# Designing a minibinder against a TrmB family regulator

Charged and polar side chains give up favorable contacts with water when buried, so a binder has to offer them suitable partners while also fitting the aromatic rings among them. This site on a TrmB family transcriptional regulator from Candidatus Thermoplasmatota posed that problem across helices, strands and loops.

Target sequence: MTLFKPYEMMDCDDLMKCVFNLNDLDINVYMILAKIGETRVEKLSELLGREKSTIYRSLQKLVSCGICIKKSNNIETGGYFYTYIPLSKDKVKKKLEECIENWYKCLKKKIREFKL

Starting 93-residue minibinder: MKFTPKEKEVLEFILELLDAFDKSDDDYELYDKIEGFKAISLKAIKNGDVNPDFKAIYESIDEDDYPNLANASVEELDEIYDLLDEYKKELKQ

Predicted structure:
């Protein structure tokens, strides 16, 4: 998997895919979640026309990379349900900047260690 | 792509579980149990194991065990999802 494309003009989607290891569906899930706010997987499944299990896969990835928060909500009669809260676009941009800085430092170090 | 018989068995079972989940309404406990099972089954396959009874393993998972089981890494979960996608393509041929 290519983590970076130095010869192409990267758009926001390309940057998020590269930095966070996300696919097109994952990006679409985040973008809708960022627009509508805290919601449940059932609503995202309806809006995107995809199976709940597929949307859950994307949400797990978003939570894992820290651009979405999974919230547990207790039901008075017992049980629970999850809602998902998007990290704001400004905070996602800051996270991207931090990841790129770490990549830069790592790549520079690897280049210096490269022997011919 | 070739799958071992055990890989086919567990992937078929996971597909059945996901189909049941997709047809259910608001069954978050079922999904959490399936996620725990994916983590256990992937480890069993990687360990080159004795012939595990995946259905028995699934039935033994308690909701109280999920916090440790559902913390599988993103890389581990992506791995089994990639295997599922490959297997689905094979079934349609």
């Amino acid at each position: 998997m290519t983590l970076f494309k130095p010869y192409e003009m990267m758009d926001c989607d390309d940057l998020m895919k590269c930095v966070f290891n996300l696919n097109d569906l994952d990006i679409n899930v985040y973008m809708i979640l960022a627009k509508i706010g805290e919601t449940r997987v059932e609503k995202l499944s309806e809006l995107l026309g995809r199976e709940k299990s597929t949307i859950y896969r994307s949400l797990q990835k978003l939570v894992s990379c820290g651009i979405c928060i999974k919230k547990s909500n207790n039901i008075e009669t017992g049980g629970y349900f999850y809602t998902y809260i998007p990290l704001s676009k400004d905070k996602v941009k800051k996270k991207l900047e931090e990841c790129i800085e770490n990549w830069y430092k790592c790549l520079k170090k690897k280049i210096r260690e490269f022997k011919l | 792509m070739k799958f071992t018989p055990k890989e086919k068995e567990v992937l078929e079972f996971i597909l059945e579980l996901l189909d049941a989940f997709d047809k259910s309404d608001d069954d978050y406990e079922l999904y959490d149990k399936i996620e725990g099972f994916k983590a256990i089954s992937l480890k069993a396959i990687k360990n080159g194991d004795v012939n595990p009874d995946f259905k028995a393993i699934y039935e033994s998972i308690d909701e109280d065990d999920y916090p440790n089981l559902a913390n599988a890494s993103v890389e581990e979960l992506d791995e089994i999802y990639d295997l599922l996608d490959e297997y689905k393509k094979e079934l349609k041929q």

All structures and binding effects described here were computed, and none was measured. Each round applied swaps to the binder and compared the result with the best design so far. Only improvements were carried forward.

## Helix 1 and the adjoining loop

In round 1, p.Leu18Phe + p.Ser24Ala greatly reduced predicted binding. Binder Leu18 had only grazed target Ser53, while the Ser24 backbone had hydrogen-bonded to target Lys52. The variant could not be placed reliably on the target, so its new contacts were unknown.

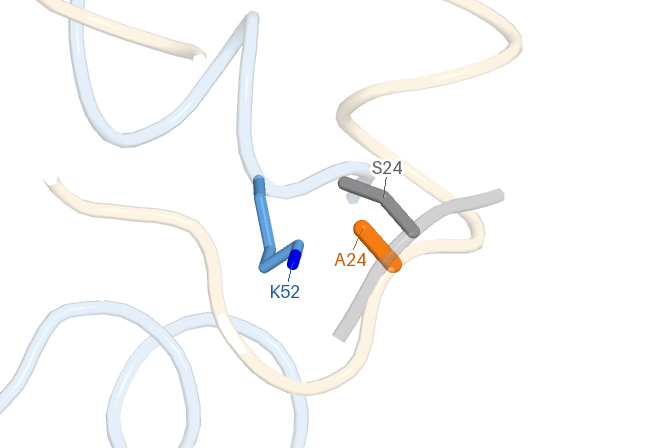
The p.Ser24Ala swap near target Lys52, with the old side chain gray, the new one orange and target residues blue. Here and below, any dashes link polar atoms that lie close in one sampled model; a bond that most other predictions lack is treated as absent in the text.

Round 2, p.Phe21Glu + p.Ser24Asp, was computed to be highly unfavorable, with no dependable binding position. Binder Phe21 had rested against target Lys52, Ser53 and Tyr56. Acids might seem suited to a nearby lysine, but glutamate probably could not replace the ring's nonpolar surface.

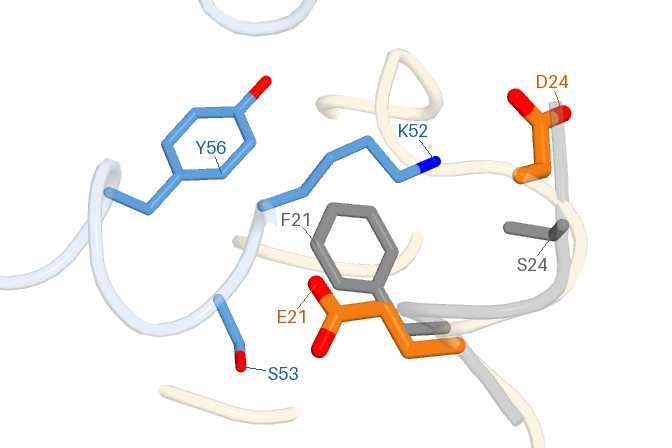
The p.Phe21Glu + p.Ser24Asp variant overlaid on the earlier pose, with target Lys52, Ser53 and Tyr56.

With p.Phe21Lys + p.Tyr31Phe in round 3, predicted affinity was far lower and the docking uncertain. Both original rings had touched target Ser53 and Tyr56. Placing a positive charge beside target Lys52 was a plausible cost, though not separable from losing the binder's Tyr31 hydroxyl.

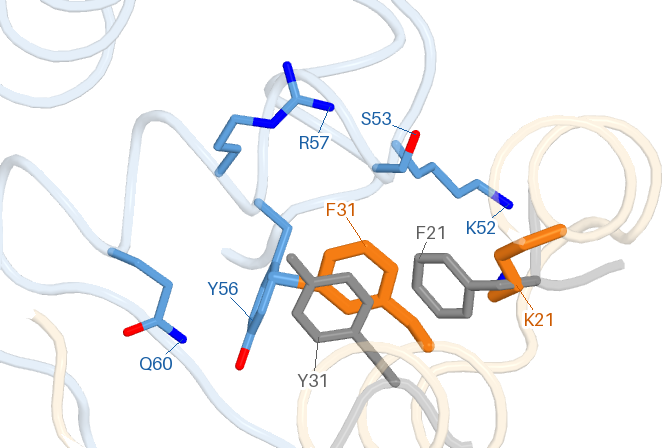
The p.Phe21Lys + p.Tyr31Phe swaps with target Lys52, Ser53 and Tyr56.

## Helices 2 and 4

Round 4 introduced p.Tyr31Leu + p.Asp78Leu, and the modelled interface improved. Binder Leu31 kept the tyrosine's contact with target Tyr56 but not with Ser53. Binder Asp78 had scarcely reached target Lys61, whereas Leu78 lay against Gln60 and Lys61, whose carbon-rich stems may suit a nonpolar partner.

Neighbors shifted too: binder Leu18 settled against target Ser53 and binder Glu35 against Tyr56, while binder Phe21 and Tyr28 left that ring. Both swaps were kept.

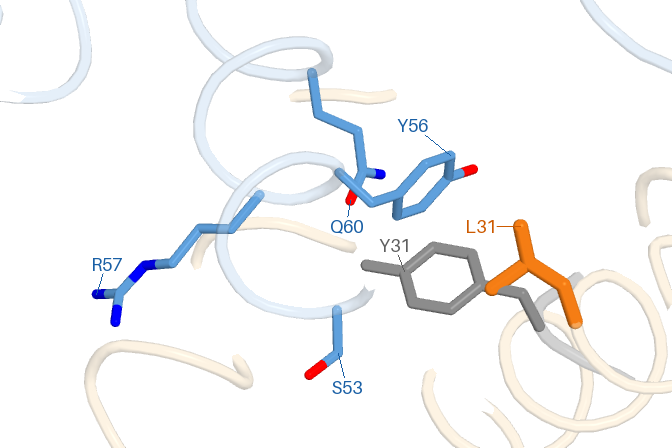
The p.Tyr31Leu swap with target Ser53, Tyr56, Arg57 and Gln60.

The predicted effect of round 5, p.Tyr28Asp + p.Pro67Arg, was positive. Binder Tyr28 had spanned target Val41, Glu42 and Tyr80 through Tyr82. Asp28 retained the Phe81 and Tyr82 contacts, formed a salt bridge with Arg40 and hydrogen-bonded to the Tyr82 backbone.

Binder Pro67 had merely brushed target Tyr80, whereas Arg67 lay along it and hydrogen-bonded to Ser72. Binder Glu29 also gained a hydrogen bond to the target's Tyr80 backbone. These polar pairings probably anchored the strands better, and both swaps were carried forward.

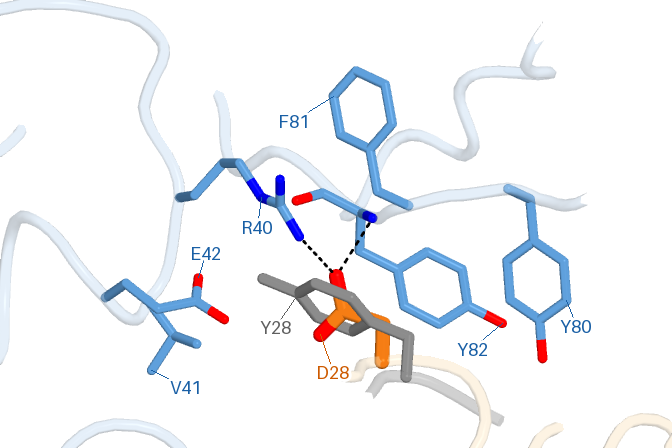
The p.Tyr28Asp swap with target Arg40, Val41, Glu42, Tyr80, Phe81 and Tyr82.

## The patch around target Lys52 and its flanks

In round 6, p.Ser24Ala + p.Glu75Arg sharply reduced predicted binding, leaving no credible complex. Binder Ser24 by then engaged target Lys52 through both backbone and side chain, and alanine lacks the necessary hydroxyl. Binder Glu75 had only skimmed target Ser64, but its charge reversal could also have mattered.

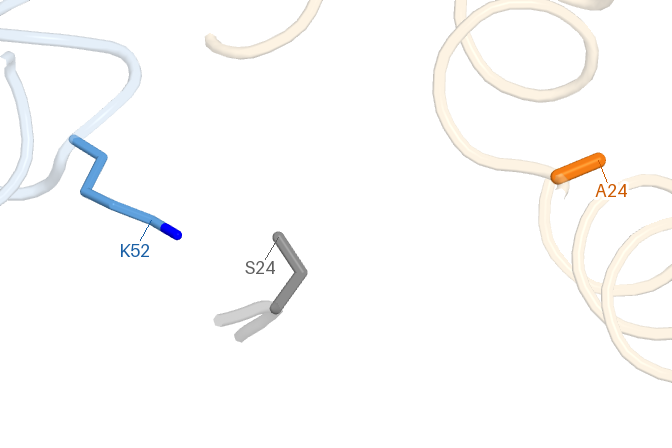
The p.Ser24Ala variant overlaid on the earlier pose, with target Lys52.

Round 7, p.Asp22Gly + p.Glu29Arg, had a strongly negative predicted effect, and the binder's placement became unreliable. Although close to the like-charged target Glu51, binder Asp22 had hydrogen-bonded to the backbone and side chain of Ser53. Glycine offers no such side-chain bonds and tends to loosen helices. The other swap reversed the charge facing target Tyr80.

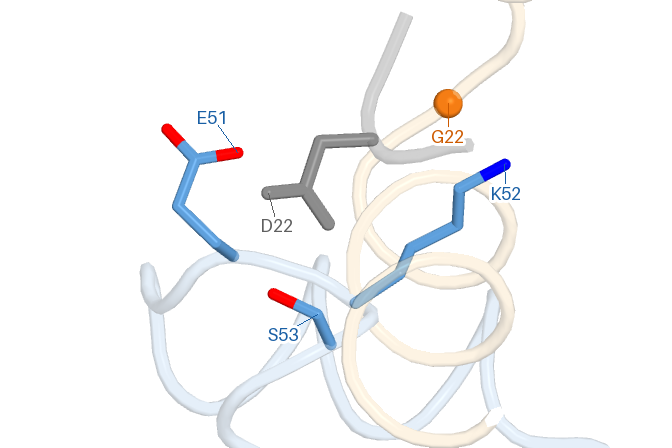
The p.Asp22Gly variant overlaid on the earlier pose, with target Glu51, Lys52 and Ser53.

For p.Phe21Asn + p.Glu29Ile in round 8, predicted affinity was much lower, without a trustworthy pose. Asparagine may have been too small and polar to cover target Lys52 and Ser53, while isoleucine could not reproduce binder Glu29's side-chain hydrogen bonding at target Tyr80.

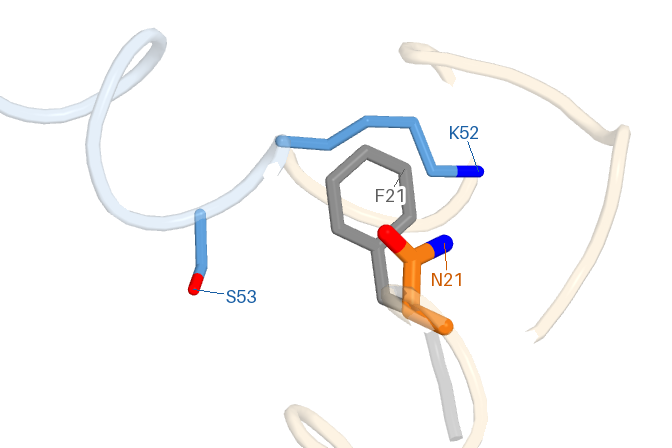
The p.Phe21Asn swap with target Lys52 and Ser53.

Round 9, p.Ser24Tyr + p.Tyr81Lys, was computed to be very unfavorable and gave no settled arrangement. Tyrosine may have crowded the binder loop beside target Lys52. Binder Tyr81 had leaned on target Arg57, where a lysine would risk repulsion.

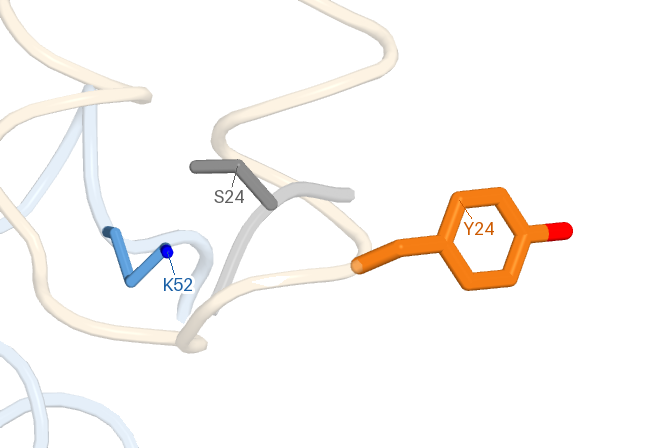
The p.Ser24Tyr variant overlaid on the earlier pose, with target Lys52.

With p.Phe21Asn + p.Arg67Ile in round 10, the modelled interface deteriorated severely and could not be defined with confidence. Besides removing the ring at target Lys52, this pair removed the binder side chain that reached target Ser72. Isoleucine is shorter and cannot form that hydrogen bond.

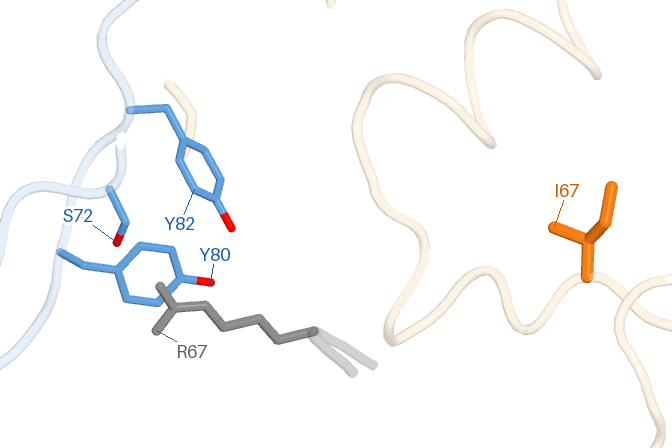
The p.Arg67Ile variant overlaid on the earlier pose, with target Ser72, Tyr80 and Tyr82.

In round 11, p.Phe21Leu + p.Glu75Met greatly reduced predicted binding, again without reliable docking. Leucine preserved nonpolar character, so the flat shape of binder Phe21 may have mattered at target Lys52 and Ser53. Losing binder Glu75, despite its marginal contact with target Ser64, remained another explanation.

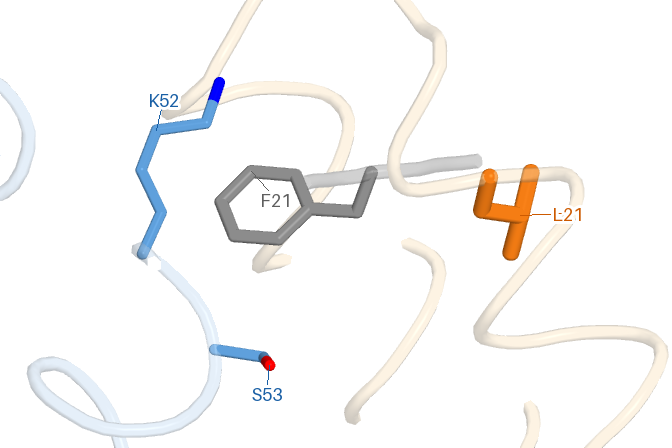
The p.Phe21Leu variant overlaid on the earlier pose, with target Lys52 and Ser53.

Predicted affinity for round 12, p.Phe21His + p.Leu78Tyr, was far lower and the pose doubtful. Histidine offered target Lys52 and Ser53 a smaller, more polar ring. Tyrosine may have been too bulky where binder Leu78 had met target Gln60 and Lys61.

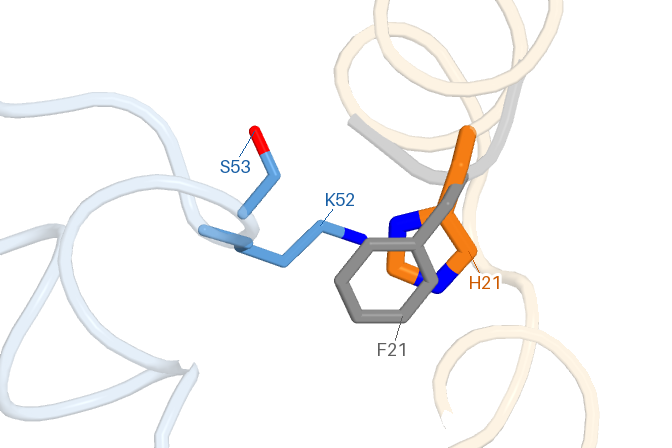
The p.Phe21His swap with target Lys52 and Ser53.

Round 13 combined p.Phe21Asn + p.Tyr81Glu, with a large negative predicted effect and no convincing complex. Glutamate could in principle pair with target Arg57, which binder Tyr81 had touched, but any benefit did not rescue a design also lacking Phe21.

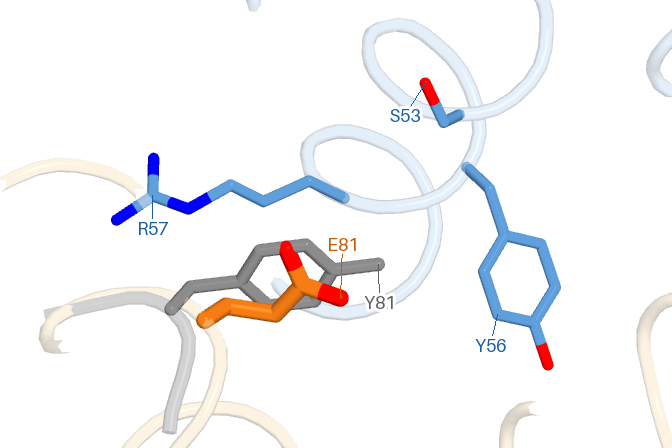
The p.Tyr81Glu swap with target Ser53, Tyr56 and Arg57.

## Binder loops and contacts around the target's tyrosines

In round 14, p.Asp27Gly + p.Val50Pro improved predicted binding. Neither original residue had a persistent target contact. Afterward, binder Gly27 just grazed target Glu42, and Pro50 still made none.

The effect was probably indirect, perhaps through loop shape or reduced negative charge. Binder Asp26 moved away from the like-charged target Glu42, and its backbone hydrogen-bonded to target Lys52. Binder Glu29 gained contact with target Gly79, and binder Asn71 hydrogen-bonded to target Lys70. Both swaps were retained.

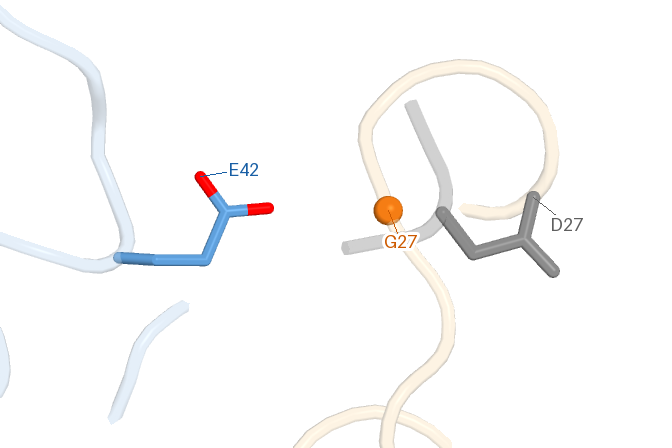
The p.Asp27Gly swap with target Glu42.

Round 15, p.Glu35Gln + p.Arg67Lys, was computed to be strongly unfavorable. Binder Gln35 still touched target Tyr56 and binder Lys67 still touched Tyr80, but the hydrogen bond to Ser72 disappeared. Binder Asp22 also lost packing against target Ser53, as did binder Glu29 against Gly79. Arginine's reach may have mattered beyond its charge, although the swaps were not tested separately.

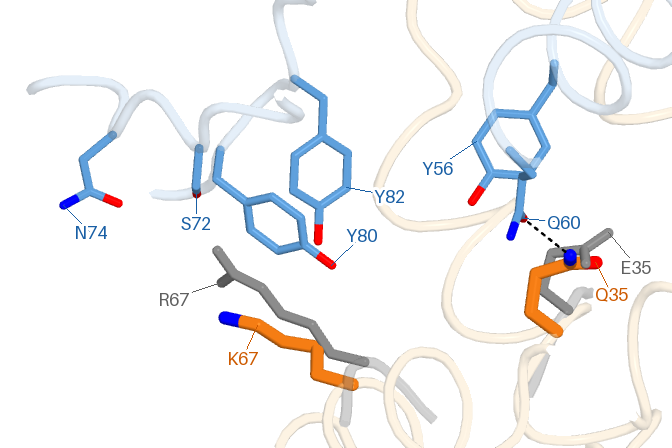
The p.Glu35Gln + p.Arg67Lys swaps with target Tyr56, Ser72 and Tyr80.

After p.Asp26Ala + p.Asn51Met in round 16, predicted affinity was lower. Binder Ala26 kept the backbone hydrogen bond to target Lys52, and binder position 51 had no lasting target contact before or after. Binder Phe21 lost touch with target Ser53, but the contacts did not clearly explain the decline.

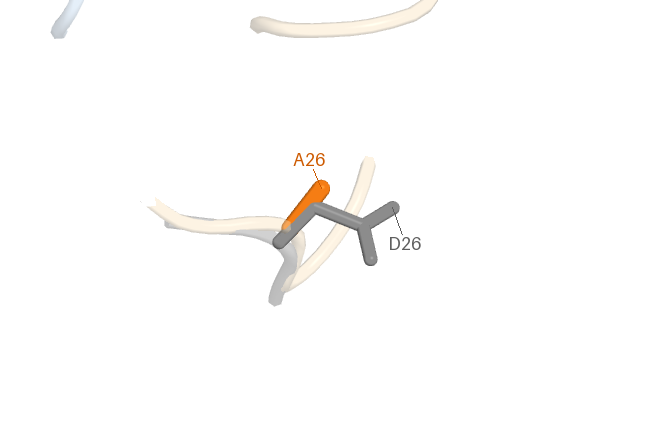
The p.Asp26Ala swap, with no target residue close enough to be drawn.

Round 17, p.Leu31Met + p.Leu42Ala, left predicted binding essentially unchanged. Binder Met31 met target Tyr56 as leucine had, suggesting that either nonpolar side chain fitted. Binder position 42 stayed out of regular contact, and the pair was not kept.

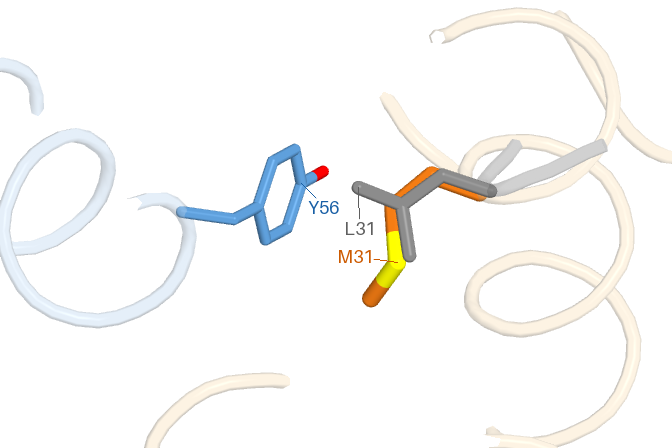
The p.Leu31Met swap with target Tyr56.

## What the predictions favor

The best design overall came from round 14 and carried p.Asp27Gly + p.Tyr28Asp + p.Tyr31Leu + p.Val50Pro + p.Pro67Arg + p.Asp78Leu. Its predicted binding was greatly improved over the start, and its interface was modelled with confidence.

Final sequence: MKFTPKEKEVLEFILELLDAFDKSDDGDELLDKIEGFKAISLKAIKNGDPNPDFKAIYESIDEDDYRNLANASVEELLEIYDLLDEYKKELKQ

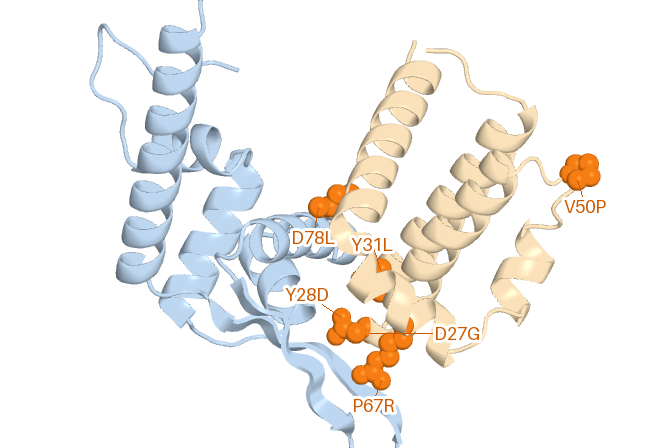
The whole final complex, with the target pale blue, the binder pale orange and side chains that differ from the start as orange spheres.

Because swaps came in pairs, individual preferences remained inferences. Around target Lys52 and Ser53, the predictions favored binder Phe21 for packing, Asp22 for hydrogen bonding, and Ser24 and Asp26 in the adjoining loop, with glycine at 27.

Along the target's strands, they favored polar anchors. Binder Asp28 bridged to target Arg40 and bonded to the Tyr82 backbone, while binder Glu29 and Asp32 engaged target Tyr80. Binder Arg67 reached target Ser72, and binder Asn71 bonded to target Lys70 and Tyr82.

Along the target's helix, they favored leucine or methionine at binder position 31 against Tyr56, and leucine at 78 against Gln60 and Lys61. Target Arg57 was met by the ring of binder Tyr81 and salt bridges from binder Asp82 and Asp85.

The predictions argued most consistently against replacing binder Phe21 or Ser24. They also discouraged shortening Arg67, even to lysine, and placing binder acids other than the anchoring Asp28 close to target Glu42.